# Designing a helical minibinder against a menaquinone-dependent protoporphyrinogen oxidase

The target is a menaquinone-dependent protoporphyrinogen oxidase from Marinilabiliaceae, an enzyme of heme biosynthesis.

Target sequence, possibly one domain of the protein: MKTAIIYESKHGTTANVAQAISDGINDSVTELINLAKNEKTDLTQYDLIVLGASIHAGKIGKNMKKFINKNIITLLEKPIALFICFMNDIEKELQFANAFPELLRNHAFASCYAGGEFKLEKMNFIEKIIIKRITGIRYSVSNINYDQIDQLISRISANILTNYHS

The starting design is an 85-residue minibinder that meets the target with two helices.

Starting sequence: SKEKRRRLRRRLMLLQLLMFAMFVRQMVKAIKKFKKIAKEAKKNKMSKKEVEDIVEDVMYDVEEDFGYDFDMFNFLLRKVLKRAE

Backbone model:
């Protein structure tokens, strides 16, 4: 049983979620593939595929969009789980629908709203002072939905066991 | 409540200033990248095609970084509004 976890991460949060999913799957050999690093793979070797998208301005990355479009037929032939990393909780359902085609969303056996992080280390000193003044934020903020991630891992594990015994 | 509205207005003005400062920083980074490409293209006598490919990659990176800053603006806006409650 071999599982691919395919994601596109420039800022690290989506990669950390992908790693957490990989660490939580015990009944399958997992392979992490970061499209932001132009990593490529042959999808025919995997029995289950996890796709993870980072949302920026309501959109997924160019490499993930190309990957889905190129591989849609193969993806629809395999068990698929989906997750998004996002900061806009109000629009998360709309962002999920915009991230993945309807055909893929309907096909997926599990989906996860993983949340996101606000990282102050990307700000200069003056920006940090302004941010603290207007929002009260003094440290990086993690809004990662660990319960959602654990549920996704559980659904993936259940799918692996069903496929292994059939 | 008049004082609350004045504080909210000032915080929103500061957020707009922050967004503008971040936009300017992004523009400066883009200009520096293009200057570096122009210098390397001249030094290495790069073909038109090679230069076009690199410019396209830089434009993609700029768009992705701006999308990150825009999502960050929305997150910060929500925090400003919540603090005003």
């Amino acid at each position: 049983m071999k599982t691919a976890i395919i994601y596109e991460s420039k800022h690290g949060t989506t990669a950390n979620v992908a790693q957490a999913i990989s660490d939580g799957i015990n009944d399958s050999v997992t392979e992490l593939i970061n499209l932001a690093k132009n990593e490529k793979t042959d999808l025919t070797q995997y029995d289950l595929i996890v796709l993870g998208a980072s949302i920026h301005a309501g959109k997924i990355g160019k490499n993930m969009k190309k990957f889905i479009n190129k591989n849609i037929i193969t993806l629809l032939e395999k068990p698929i789980a989906l997750f998004i990393c996002f900061m806009n909780d109000i629009e998360k359902e709309l962002q999920f629908a915009n991230a993945f085609p309807e055909l893929l969303r309907n096909h997926a056996f599990a989906s996860c709203y993983a949340g996101g992080e606000f990282k102050l280390e990307k700000m200069n000193f003056i920006e940090k002072i302004i941010i603290k003044r207007i929002t009260g934020i003094r440290y990086s903020v993690s809004n990662i939905n660990y319960d959602q991630i654990d549920q996704l891992i559980s659904r993936i594990s259940a799918n692996i066991l069903t496929n292994y015994h059939s | 409540s008049k004082e609350k509205r004045r504080r909210l207005r000032r915080r929103l003005m500061l957020l707009q200033l922050l967004m503008f400062a971040m936009f300017v920083r992004q523009m400066v980074k883009a200009i520096k990248k293009f200057k570096k490409i122009a210098k390397e293209a001249k030094k290495n006598k790069m073909s038109k095609k090679e230069v076009e490919d690199i410019v396209e990659d830089v434009m993609y990176d700029v768009e992705e970084d701006f999308g990150y800053d825009f999502d960050m603006f929305n997150f910060l806006l929500r925090k400003v509004l919540k603090r005003a409650e």

The site on the target includes a helix bearing Glu127, Ile130, Ile131 and Ile134, a nonpolar patch around Met87 and Phe118, and a more polar region containing Glu8, Lys10, His11 and His56. Each variant is compared with its parent, the best design up to that point. All structures and changes in binding described here are computed, not measured.

## The target helix and neighboring surfaces

Arg25Lys/Phe75Arg is predicted to be unfavorable for binding. In the parent, binder Arg25 on the first helix forms a salt bridge with target Glu127, while Phe75 on the second lies against target Met87, Phe118, Ile137 and Val141. The variant has no reliable docked structure. A charge in that nonpolar patch is a plausible cause, although the two mutations cannot be separated.

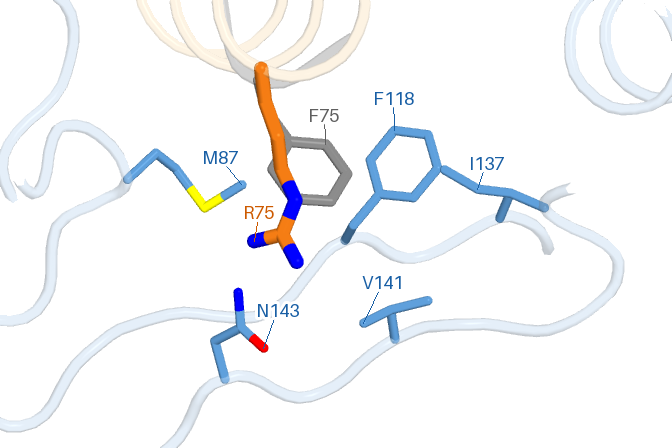
Phe75Arg, with the old side chain in gray, the new one in orange, and target residues including Met87, Phe118, Ile137 and Val141 in blue. These views use one predicted model apiece and draw its polar contacts as dashes; only those that persist from model to model count as bonds in the text.

Leu14Tyr/Tyr68Phe leaves the modelled complex about as stable as before. Binder Leu14 rests on target Ile134, whereas tyrosine only grazes Ile130 and Ile134. Phe68 keeps none of the steady contacts Tyr68 makes with target His11, His56 and Lys122. New contacts from binder Leu18 and Met22 to the target helix may compensate.

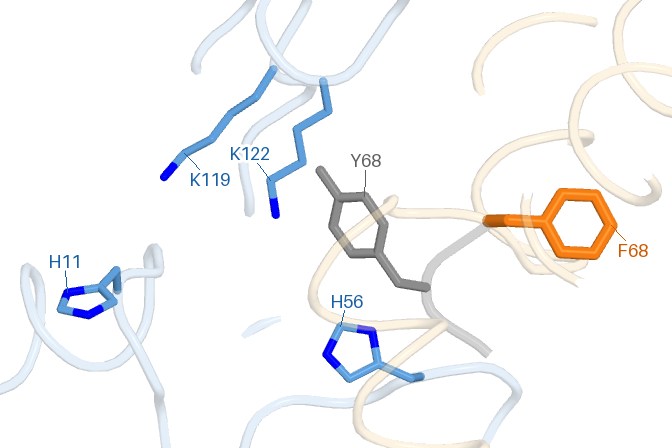
Tyr68Phe beside target His11, His56, Lys119 and Lys122.

Predicted affinity for the Arg83Lys variant stays about the same. Both binder side chains lie against target Thr135, and a hydrogen bond to the target backbone shifts from Arg133 to Thr135. Either long, basic residue seems able to serve here.

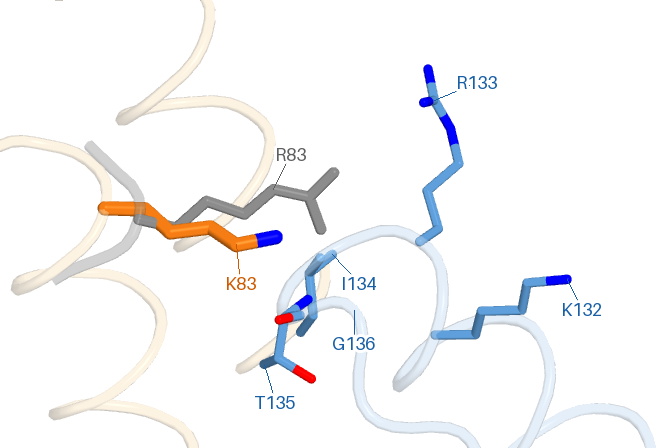
Arg83Lys near target Arg133, Ile134 and Thr135.

With Arg25His, the binder is expected to hold the target less firmly, and no dependable binding mode emerges. Histidine is shorter than arginine and mostly uncharged, so it probably cannot sustain the salt bridge to target Glu127. The starting design remains the parent.

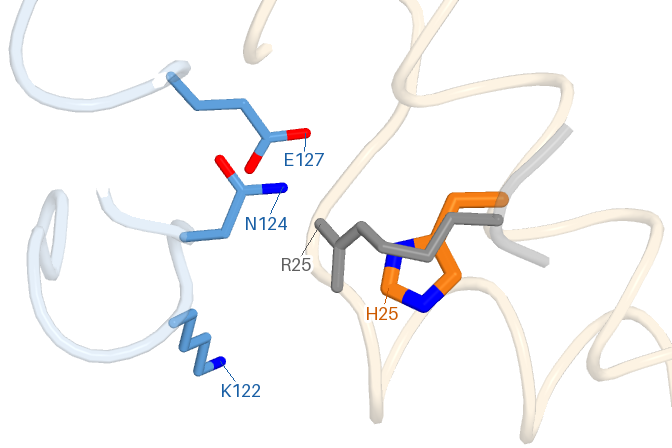
Arg25His with target Lys122, Asn124 and Glu127.

## The region around target His56 and the flank at Ile134

Glu64Met is predicted to be strongly favorable for binding. On the binder's second helix, Glu64 touches target Lys10 but sits close to the like charge of target Glu8. Methionine instead settles against target His56, Lys59, Ile60 and Gly61, and binder Asp57 gains a salt bridge to target Lys66. The gain probably combines relief of repulsion with new nonpolar packing. This variant becomes the parent.

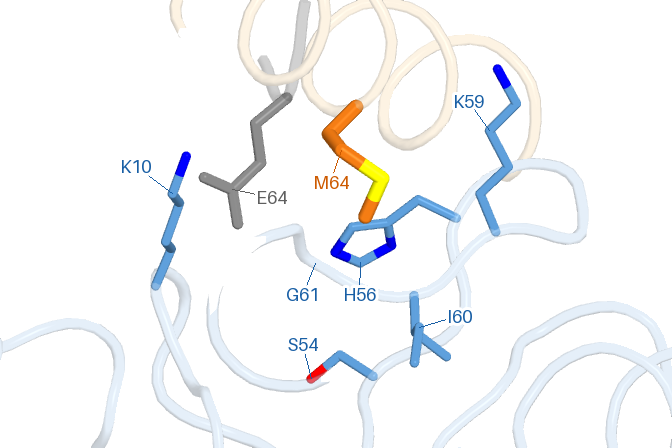
Glu64Met among target Lys10, His56, Lys59, Ile60 and Gly61.

Arg11Gly/Tyr68Leu destabilizes the modelled complex. Glycine removes the binder side chain that covers target Ile134 and is also a poor helix former. Leu68 keeps the tyrosine's contact with target His56 but loses His11. Either mutation could account for the decline.

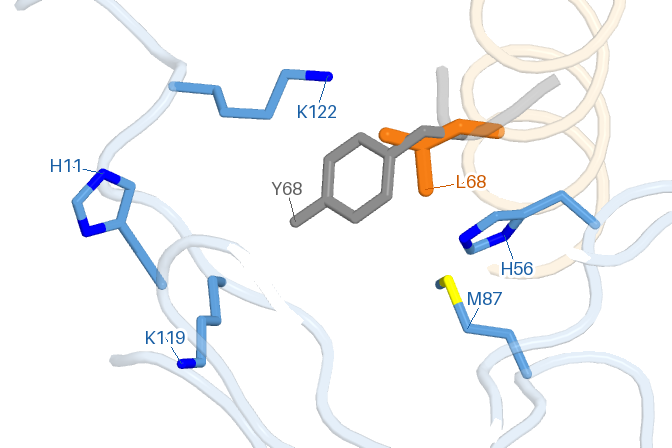
Tyr68Leu near target His11, His56 and Met87.

Predicted affinity for the Tyr68Gln variant goes down. Glutamine forms a hydrogen bond to target His11 but no longer reaches His56, and the salt bridge between binder Asp57 and target Lys66 is lost. Taken with the leucine and phenylalanine variants, this suggests a preference for an aromatic ring, although the lack of steady contacts from phenylalanine leaves the reason uncertain.

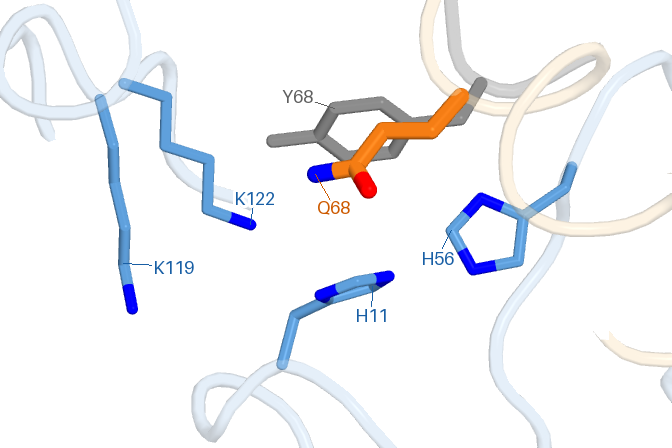
Tyr68Gln beside target His11 and His56.

With Arg11Leu, the binder is expected to grip the target less firmly. Leucine touches target Ile134 just as arginine does, while binder Met72 shifts from target Met87 to Met123. These contacts offer no clear explanation, but a nonpolar neighbor evidently does not guarantee that a nonpolar mutation helps.

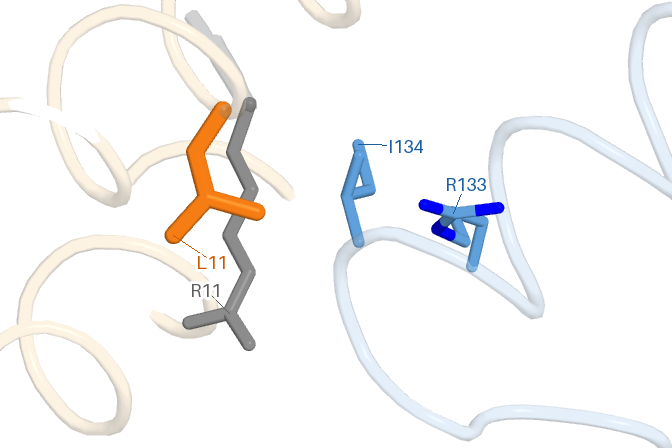
Arg11Leu next to target Arg133 and Ile134.

## The second binder helix along target Ala57, Met87 and Phe118

Asp71Ser is unfavorable for predicted binding. Binder Asp71 lies against target His56 and Met87 and hydrogen-bonds to the backbone of Ala57, whereas serine retains only Met87. The shorter side chain probably cannot reach the backbone site that suits the carboxylate.

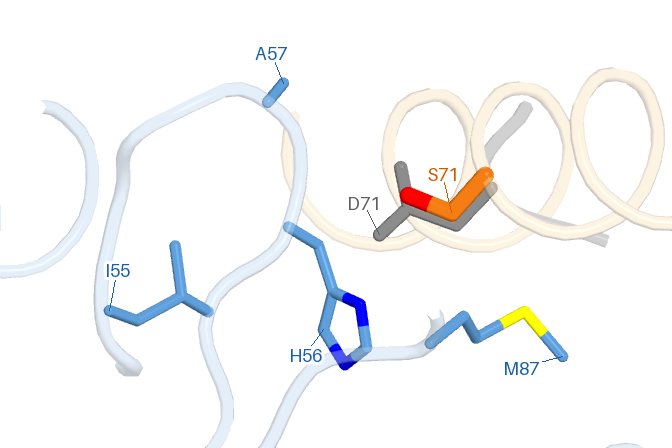
Asp71Ser with target Ile55, His56, Ala57 and Met87.

Phe70Tyr/Phe75Leu greatly destabilizes the computed complex. Binder position 70 only brushes target Ala57 with either ring. At position 75, leucine keeps target Phe118 but gives up Met87, Ile137 and Val141. An underfilled nonpolar patch is the likelier cause, though neither mutation is tested alone.

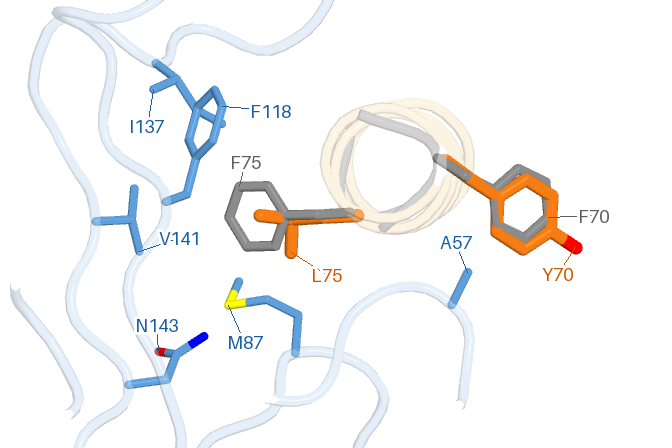
Phe70Tyr/Phe75Leu with target Ala57, Met87, Phe118, Ile137 and Val141.

Predicted affinity for the Met64Glu/Asp71Lys variant falls sharply, and the binder cannot be placed on the target with confidence. One mutation undoes the earlier gain, removing the methionine from target His56 and Gly61. The other reverses the charge of the group that bonds to the backbone of target Ala57. Both may contribute.

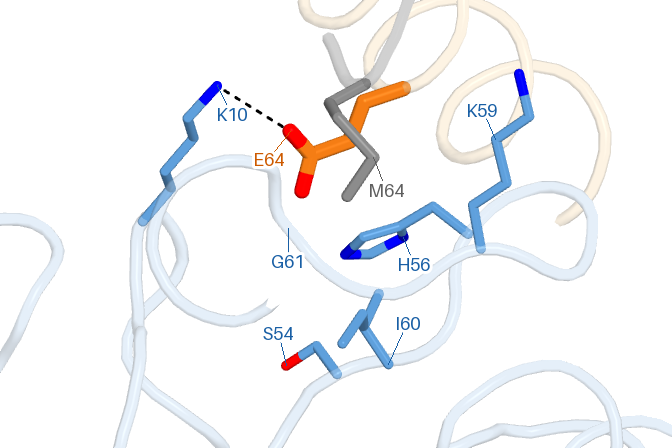
Met64Glu near target Lys10, His56, Ile60 and Gly61.

With Met22Ile/Phe75Met, the modelled binder holds the target less firmly. Binder Ile22 makes fuller contact with target Met123 than the methionine it replaces. Met75 reaches target Met87 and Phe118 but, like leucine, misses Ile137 and Val141. Although every substitution at 75 comes paired with another mutation, the pattern suggests that the broad phenyl ring fits this patch best.

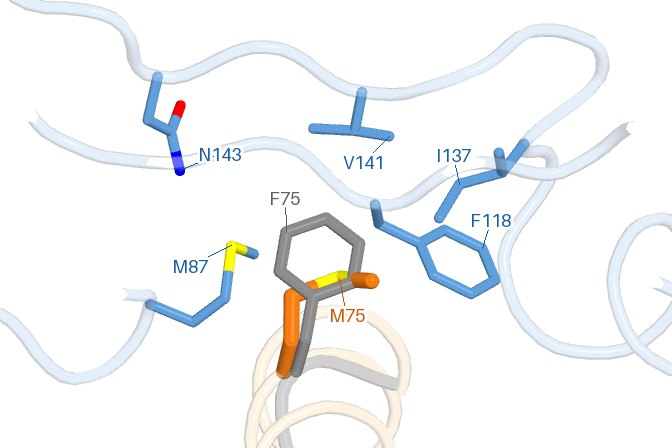
Phe75Met among target Met87, Phe118, Ile137 and Val141.

## Contacts around target Lys62, Thr135 and Met123

Tyr60Gln/Arg78His is roughly neutral for predicted binding. Binder Gln60 still touches target Lys62 but loses the tyrosine's contact with Gly61 and its hydrogen bond to the backbone of Ile60. Binder His78 forms no lasting contact, whereas arginine bonds to the backbone of target Met87. These hydrogen bonds appear to add little, perhaps because water can replace them.

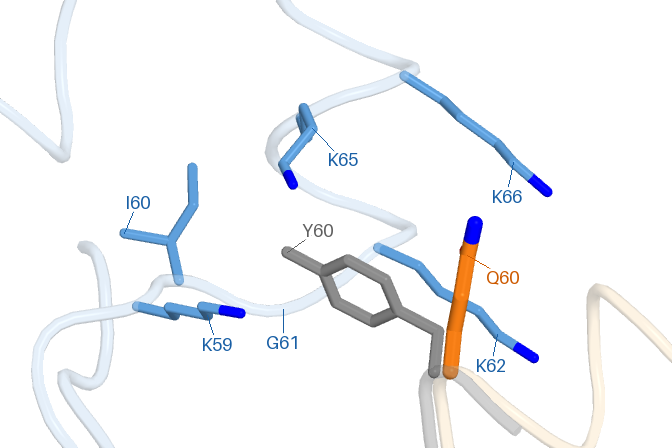
Tyr60Gln beside target Ile60, Gly61 and Lys62.

Ala21Leu/Lys79Ile stabilizes the modelled complex. Binder Ala21 skims target Glu127, and leucine extends this light contact to Ile126 and Ile130, while nearby binder Leu17 now meets Ile130. Binder Ile79 keeps the lysine's contact with target Thr135 but loses Ile137. Added nonpolar surface along the target helix may explain the gain, which cannot be assigned to either mutation. Both are carried into the new parent.

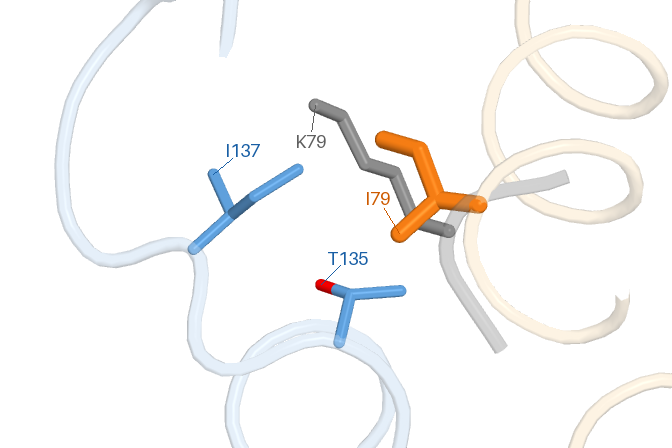
Lys79Ile with target Thr135 and Ile137.

Predicted affinity for the Glu63Arg/Met72Tyr variant stays about the same. Binder position 63 has no persistent partner with either charge. Tyr72 preserves the methionine's contacts with target Met87, Phe118 and Met123 and adds hydrogen bonds to the backbone of Glu117 and Lys119. Binder Tyr60 meanwhile loses its bonds to target Glu8 and Lys62, so gains and losses may cancel. The parent is retained.

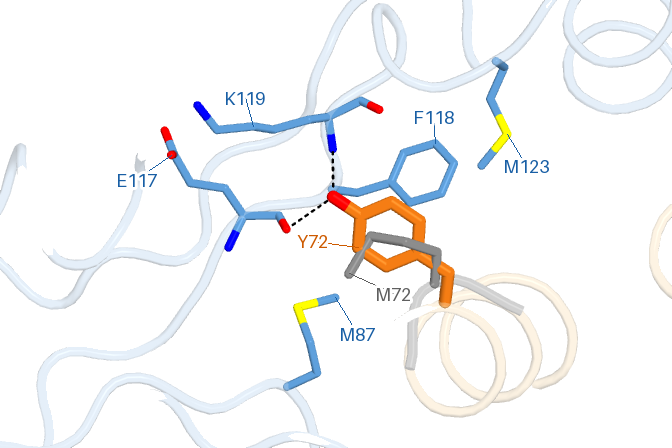
Met72Tyr among target Met87, Glu117, Phe118, Lys119 and Met123.

## The resulting interface

The best design overall is Ala21Leu/Glu64Met/Lys79Ile. It has a confidently modelled interface and is predicted to bind far better than the starting design.

Final sequence: SKEKRRRLRRRLMLLQLLMFLMFVRQMVKAIKKFKKIAKEAKKNKMSKKEVEDIVEDVMYDVEMDFGYDFDMFNFLLRIVLKRAE

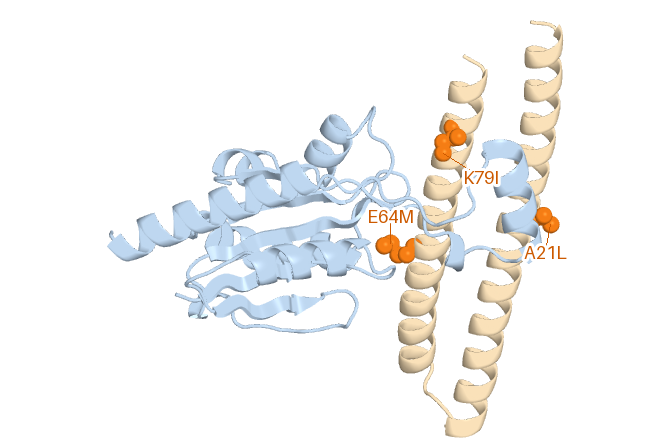
The final complex, with the target in pale blue, the binder in pale orange and side chains that differ from the start as orange spheres.

The predictions favor an interface carried largely by the binder's second helix. They call for methionine at 64 against target His56 and Gly61, an aromatic residue at 68, aspartate at 71 to bond to the backbone of target Ala57, and phenylalanine at 75 against target Met87 and Phe118. On the first helix, they favor arginine at 25 opposite target Glu127 and arginine at 11 beside target Ile134. Leucine at 21 and isoleucine at 79 are favored as a pair.

Binder positions 14, 60, 63, 72, 78 and 83 appear to tolerate the substitutions tried, mostly in paired mutations. The predictions argue against an acidic residue at 64 near target Glu8, against smaller or charged replacements for the ring at 75, and against shortening the binder side chains at 11, 25 and 71.